The target was a YhcH/YjgK/YiaL family protein from Bacillota, approached here with a 70-residue minibinder.

Target sequence: MFVGNISQYDKESRFLPEYIRPWIEKLVSLAKSDLQPGRHTFDTVNYMNVDVTETAPAGQRLMEAHRDYIDIQYVLDGEETIGWQPLCQAGPVVDDSRADSDAWFYNPDVAADTVIAMTPGTYAVFTPADGHRCLCAPDGQGKAIKKAILKIHV

Starting binder sequence: MSKAEQAEALLEQAARELDVDRSEIDVAFGQQSSERGRLYVILDNRIIAIYLYRDGRFRKLWNRELPRRR

Backbone model:
């Protein structure tokens, strides 16, 4: 897991894996335009989702992980918190109904989460070893958010 | 069973199985159809149990330990 801010990317980039840096730079470049909601394909395996949706109380969000993709998550507008756990600490899969879309859901209990504040300019990198509870409302009240999620095939 | 029927039936069953007042809980849906679904039982804005609906039956997949003051 890596969390950074694009406003200081020059200080952060050399500490990122080399294969991730071009994708973060591509995301930031695309984010300068008005990105339309939906799926944006880059090649046969790599893509970006632009979501316009709402946050919810963290206790109503499930922790998720992806087995075949690295997530690079970026807030375009609004804010969220993301709960993080090393996946080995997230307990068993509790919802596999989206496994055909490479989404595996874990532990609804938020007590062990490391909480990551996500505002515009924040980027987060989640590997298959990272459980992440996205779209949590910072104040417990659901609000609109626009975010980009790069899916980089492992 | 319709979405509304699934929610109503689960509230009755979950109240008994979790020993909570039915009026204190609500149901949210994961992926769902008239024949299958994942349903989330909510108390105090938290998921306290997850159920699988299939063919008129609900099987509990997970539940949290509830505070004893209830």
């Amino acid at each position: 897991m890596f969390v950074g801010n694009i406003s200081q990317y020059d200080k952060e980039s050399r500490f990122l894996p080399e294969y991730i840096r071009p994708w973060i730079e591509k995301l930031v470049s695309l984010a300068k335009s008005d990105l339309q909601p939906g799926r944006h394909t880059f090649d046969t395996v790599n893509y970006m989702n632009v979501d316009v949706t709402e946050t919810a109380p963290a206790g109503q969000r499930l922790m998720e992980a992806h087995r075949d993709y690295i997530d690079i998550q970026y807030v375009l507008d609004g804010e969220e918190t993301i709960g993080w756990q090393p996946l080995c600490q997230a307990g068993p899969v509790v919802d596999d109904s989206r496994a055909d879309s490479d989404a595996w859901f874990y532990n609804p209990d938020v007590a062990a989460d490391t909480v990551i504040a996500m505002t515009p300019g924040t980027y987060a990198v989640f590997t298959p070893a990272d459980g992440h509870r996205c779209l949590c409302a910072p104040d417990g009240q659901g609000k609109a958010i626009k975010k980009a999620i790069l899916k980089i095939h492992v | 069973m319709s979405k509304a029927e699934q929610a109503e039936a689960l509230l009755e069953q979950a109240a008994r199985e979790l020993d909570v007042d039915r009026s204190e809980i609500d149901v949210a849906f994961g992926q769902q159809s008239s024949e299958r679904g994942r349903l989330y039982v909510i108390l105090d804005n938290r998921i306290i149990a997850i159920y699988l609906y299939r063919d008129g039956r609900f099987r509990k997949l997970w539940n949290r330990e509830l505070p004893r003051r209830r």

The site consisted mostly of loops, mixing hydrophobic target residues (Leu62, Val94, Phe105, Pro108) with polar and charged ones (Gln60, Arg61, Asp95, Arg98, Asp109). All structures were predicted and all outcomes came from comparing those modelled interfaces, so nothing was measured. Every replacement was in the binder.

The first candidate combined glutamine 31 to threonine, arginine 46 to threonine and tryptophan 62 to methionine. The prediction called binding down. Of these, only Trp62 had made substantial contact, against target Val94 and Pro108. Losing its broad ring may have mattered, but the variant could not be placed reliably.

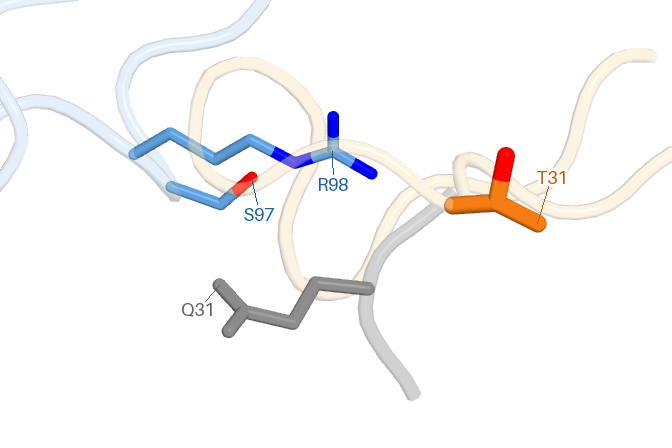
Glutamine 31 to threonine, overlaid on the earlier pose near target Ser97 and Arg98, with the old side chain gray, the new one orange and target residues blue. The close-ups each come from a single predicted structure, whose polar contacts are dashed; some don't hold up in repeat predictions, and the text doesn't count them.

Under serine 33 to alanine, interaction was predicted to be strongly favoured, and this became the running best. Neither side chain made lasting target contact. The binder settled differently, with Gln31 hydrogen-bonding to target Thr53 and Glu54, and Gln32 to target Glu64. Removing the hydroxyl may have altered the loop's preferred shape.

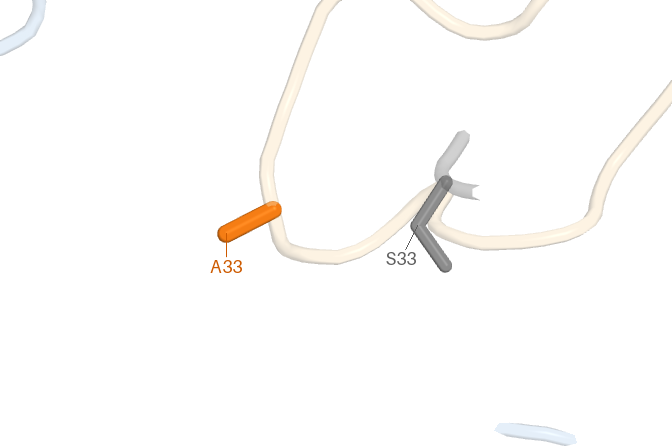
Serine 33 to alanine, with the old binder overlaid on the new pose.

Serine 34 to phenylalanine was modelled as strongly destabilizing for binding. Where serine had only grazed the target, phenylalanine lay against its Arg98 and Phe105 and made a backbone hydrogen bond to Arg98. However, the new bonds from binder Gln31 and Gln32 disappeared, suggesting that the ring fitted at its neighbours' expense.

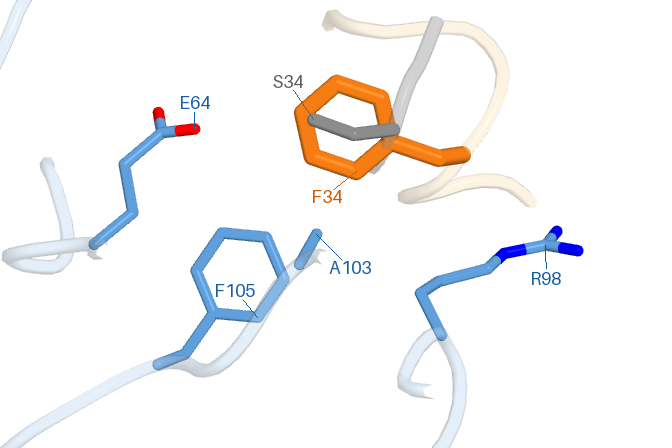
Serine 34 to phenylalanine, with target Glu64, Arg98, Ala103 and Phe105.

Modelling glutamine 31 to phenylalanine, leucine 61 to phenylalanine and arginine 64 to lysine suggested much poorer binding. Gln31 had bonded to target Thr53 and Glu54, Leu61 had been peripheral, and Arg64 had formed a salt bridge with target Asp109. No dependable pose emerged to show which replacement mattered.

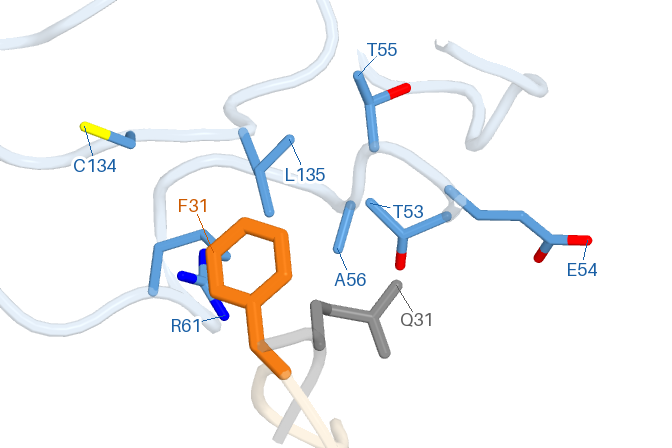
Glutamine 31 to phenylalanine, overlaid on the earlier pose near target Thr53, Glu54 and Arg61.

Against the running best, alanine 28 to glycine was computed to be negative for binding. Alanine's methyl had rested on target Gln60, and glycine lost that contact, while binder Ile50 also left target Val94. Glycine's flexibility may have loosened the strand.

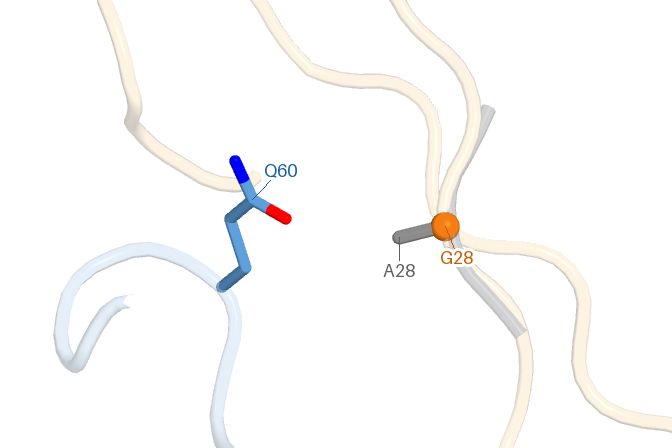
Alanine 28 to glycine, with target Gln60.

For glutamate 35 to alanine, predicted binding was sharply down. Glutamate had formed a salt bridge with target Arg61 and leaned against target Phe105. Alanine has neither the charge nor the reach, which probably explained why no convincing pose was found.

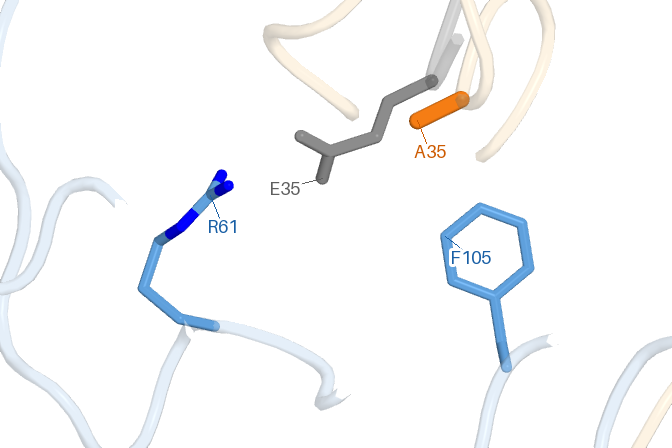
Glutamate 35 to alanine, with target Arg61 and Phe105.

With phenylalanine 29 to histidine, glutamine 32 to glycine and leucine 52 to alanine, interaction was expected to be favoured. All three joined Ala33 in the running best. Binder positions 29 and 52 had no lasting target contact before or after, while Gly32 gave up glutamine's bond to target Glu64, and binder Gln31 lost its bond to target Glu54. The contacts did not explain the gain, and no single replacement could be credited.

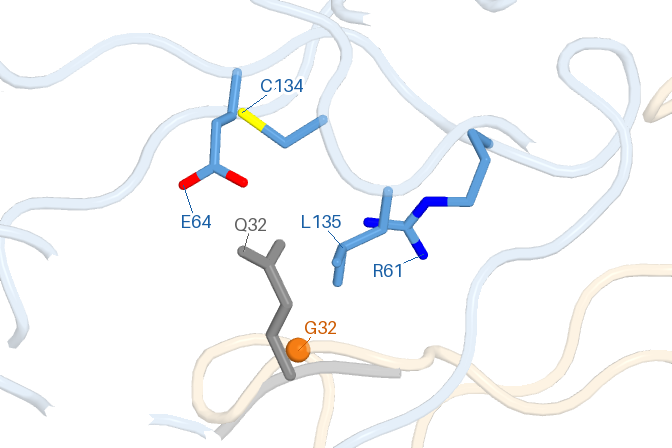
Glutamine 32 to glycine, with target Arg61, Glu64, Cys134 and Leu135.

The next candidate carried glutamate 35 to lysine, arginine 36 to tyrosine and asparagine 45 to aspartate. The computed verdict was strongly destabilizing for binding. The binder moved, and although Asp45 bonded to target Gln60, Lys35 lost the salt bridge to target Arg61 and Tyr36 lost the backbone bond to target Arg98. Charge reversal beside Arg61 was one plausible cause.

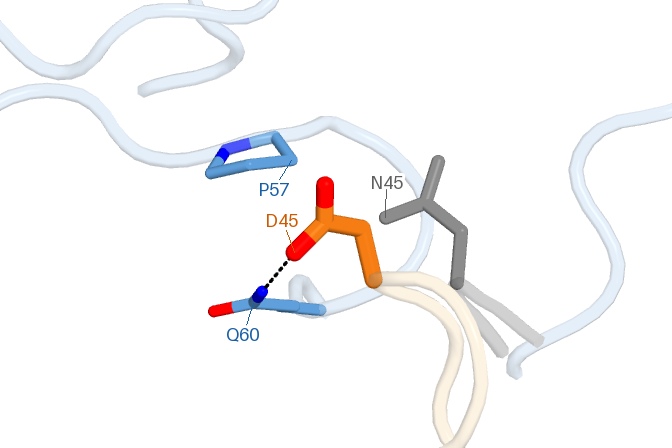
Asparagine 45 to aspartate, with target Pro57 and Gln60.

Predictions for glutamine 31 to leucine, arginine 36 to glutamate and isoleucine 42 to methionine suggested far poorer binding. Met42 still met target Gln60, but the backbone bonds from binder positions 31 and 36 vanished as the binder repositioned. Glutamate might have seemed a natural partner for target Arg98, yet it made no lasting contact.

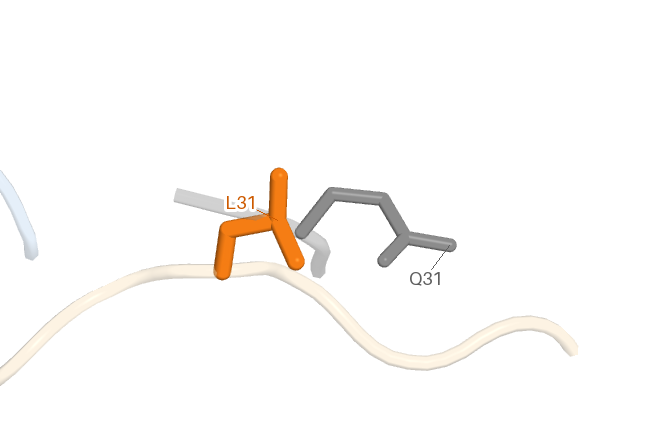
Glutamine 31 to leucine, with the old binder overlaid on the new pose.

Glutamine 31 to glutamate, alone, was computed to be negative for binding. Glutamine had lain against target Arg61 and bonded through its backbone to target Thr53, whereas glutamate merely brushed them. With shape nearly unchanged, the added charge near target Glu54 was a likely culprit.

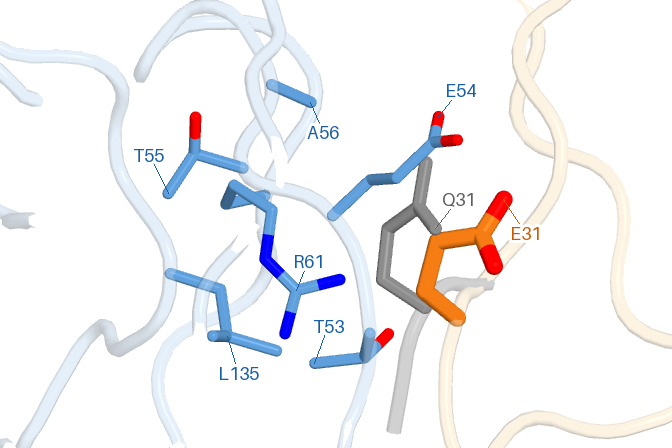
Glutamine 31 to glutamate, with target Thr53, Glu54 and Arg61.

When arginine 36, arginine 38 and asparagine 45 all went to histidine, predicted binding fell steeply. Arg36 had bonded to target Arg98, and Arg38 to target Asp95 and Ser97, while Asn45 had been marginal. Shorter and mostly neutral, histidine is a weak substitute for arginine, though the pose was too uncertain to assign blame.

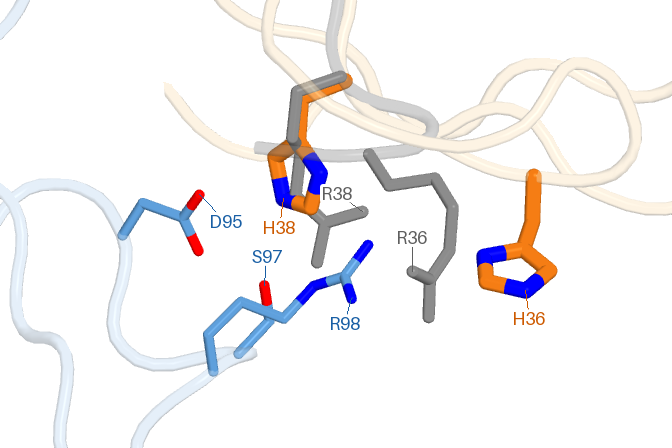
Arginines 36 and 38 to histidine, overlaid on the earlier pose near target Asp95, Ser97 and Arg98.

Under alanine 28 to tyrosine, glycine 32 to glutamate and arginine 38 to histidine, interaction was predicted to be heavily disfavoured. Tyr28 only skimmed target Gln60, Glu32 made little contact, and His38 touched target Asp95 without a salt bridge. In the altered pose, binder Glu35 also left target Arg61 and Phe105.

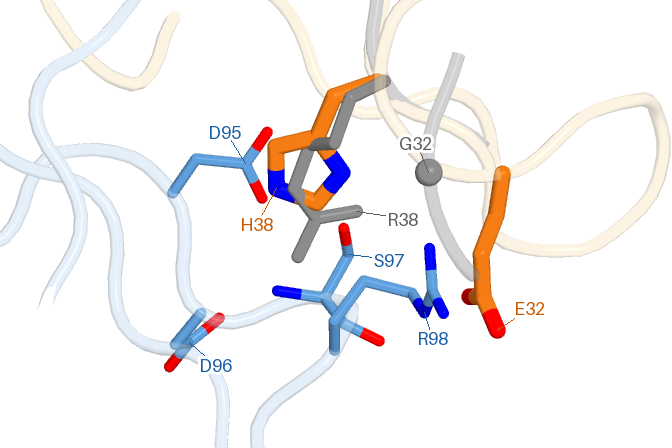
Arginine 38 to histidine and glycine 32 to glutamate, with the old binder overlaid on the new pose near target Asp95, Asp96, Ser97 and Arg98.

Leucine 61 to serine was modelled as destabilizing for binding. Both side chains only grazed target Val94 and Asp95, so contacts explained little. Leucine may have helped support the binder's own sheet.

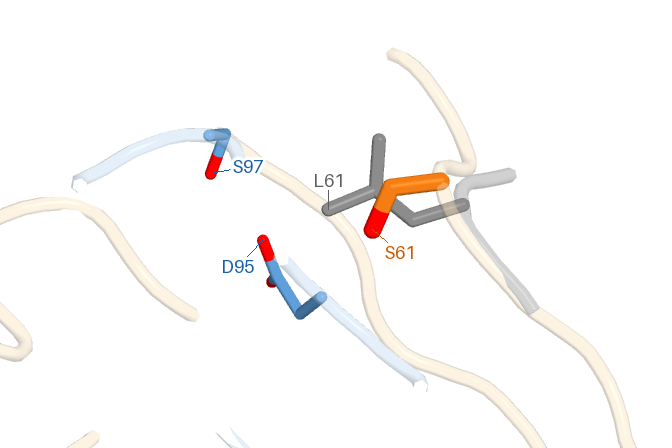
Leucine 61 to serine, with target Asp95 and Ser97.

Modelling isoleucine 50 to leucine, tryptophan 62 to glutamine and arginine 64 to alanine suggested poorer binding. Leu50 stayed on target Leu62 but traded Val94 for Asp95, and Gln62 abandoned target Val94 and Pro108. Ala64 reached target Val94 but lost the Asp109 salt bridge. New backbone bonds elsewhere apparently did not compensate.

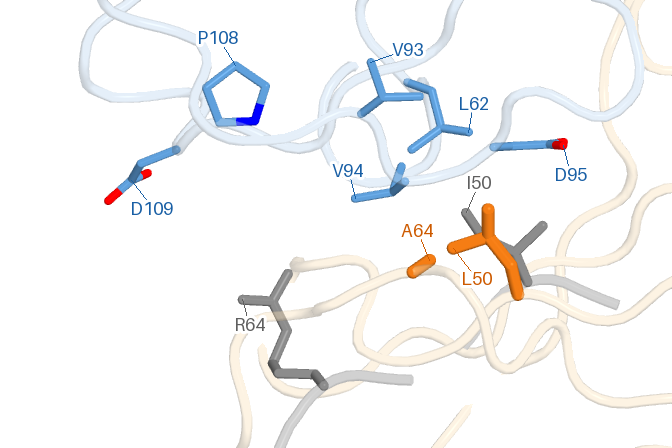
Isoleucine 50 to leucine and arginine 64 to alanine, with target Leu62, Val94, Asp95 and Asp109.

Compared with the running best, isoleucine 42 to glutamine was computed to be strongly negative for binding. Glutamine kept the contact with target Gln60 and added a hydrogen bond. But the binder shifted, separating its Gln31 from target Thr53 and its Glu35 from target Arg61, which probably outweighed the local gain.

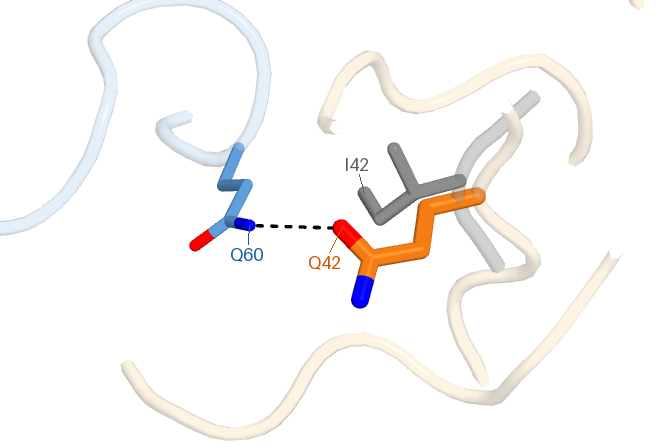
Isoleucine 42 to glutamine, with target Gln60.

For alanine 28 to valine, glutamine 31 to tyrosine and glycine 32 to valine, the model put binding far down. Neither valine engaged the target, and Tyr31 lay against target Arg98 and Phe105 instead of Thr53 and Arg61. Binder Glu35 and Arg36 lost their bonds, perhaps because the added bulk displaced the loop.

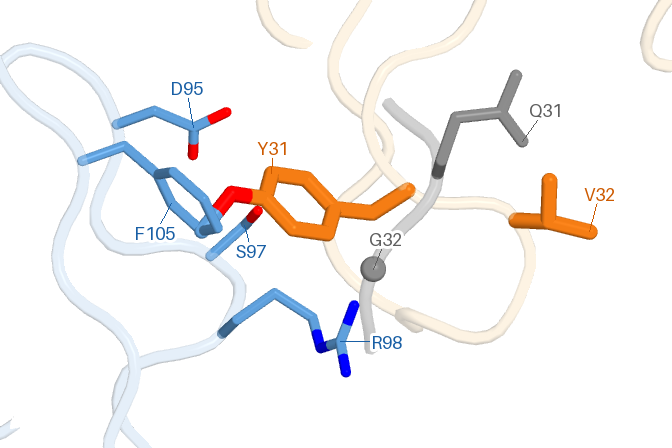
Glutamine 31 to tyrosine and glycine 32 to valine, with the old binder overlaid on the new pose near target Asp95, Ser97, Arg98 and Phe105.

With arginine 36 to asparagine, interaction was expected to be strongly disfavoured. Removing a positive charge beside target Arg98 might have looked helpful, but the backbone bond to it disappeared, and binder Gln31 and Glu35 lost their partners as the pose changed. Arginine seemed to help hold the loop in place.

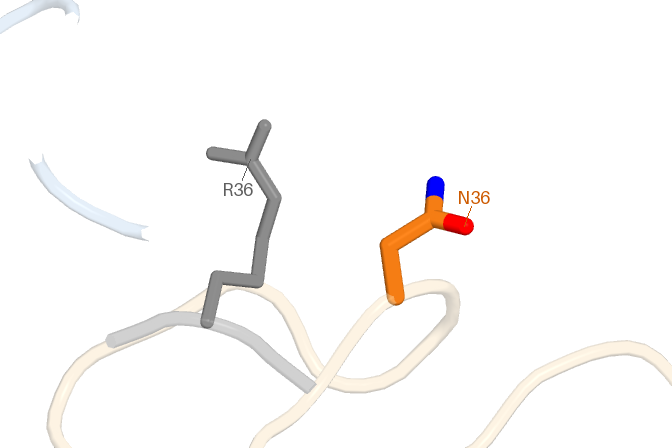
Arginine 36 to asparagine, with the old binder overlaid on the new pose.

Isoleucine 42 to histidine was predicted to be strongly destabilizing for binding. Histidine still lay against target Gln60, and binder Asn45 gained a hydrogen bond to it, so the contacts did not explain the decline. Isoleucine's branching near the backbone, absent from methionine, glutamine and histidine, may have suited this strand.

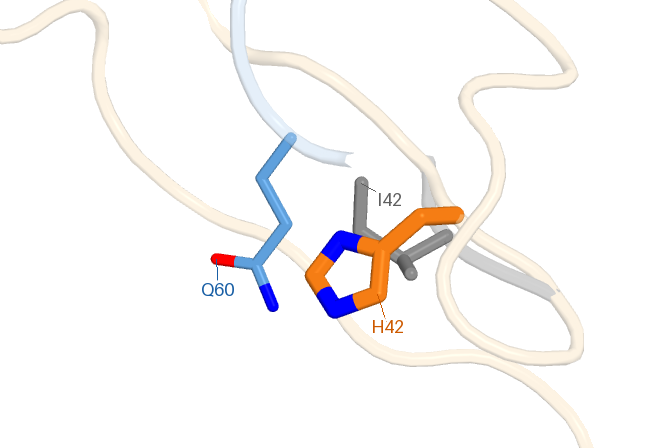
Isoleucine 42 to histidine, with target Gln60.

The best design overall carried serine 33 to alanine, phenylalanine 29 to histidine, glutamine 32 to glycine and leucine 52 to alanine. Its modelled interface was confident, and its predicted binding far better than the starting design's.

Final binder sequence: MSKAEQAEALLEQAARELDVDRSEIDVAHGQGASERGRLYVILDNRIIAIYAYRDGRFRKLWNRELPRRR

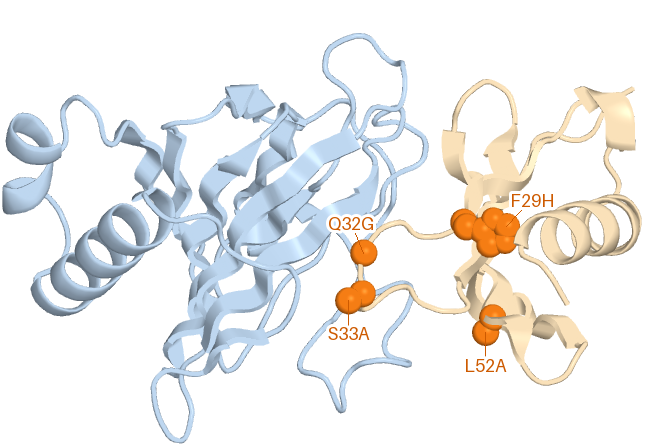
The final complex, with the target pale blue, the binder pale orange and side chains differing from the start as orange spheres.

The predictions favoured a binder loop with neutral Gln31 against target Thr53 and Arg61, acidic Glu35 against target Arg61 and Phe105, and Arg36 beside target Arg98. Alanine was preferred to serine at binder position 33, and serine to phenylalanine at 34. On the binder's strands, they favoured small Ala28 and branched Ile42 against target Gln60, with hydrophobic Leu61 at the edge.

Other features were supported only by combined replacements or never varied. Binder Tyr40, Ile47, Ile50 and Trp62 covered the hydrophobic patch of target Leu62, Val94 and Pro108, with Ile47 also pairing its backbone with target Gly59. Binder Arg38 supplied positive charge to target Asp95, and binder Arg46 and Arg64 to target Asp109.

The predictions argued against bulky additions at binder positions 31 to 34, removing the acid at 35, replacing Arg36, and accepting a new local contact that pulled this loop away from target Thr53 and Arg61.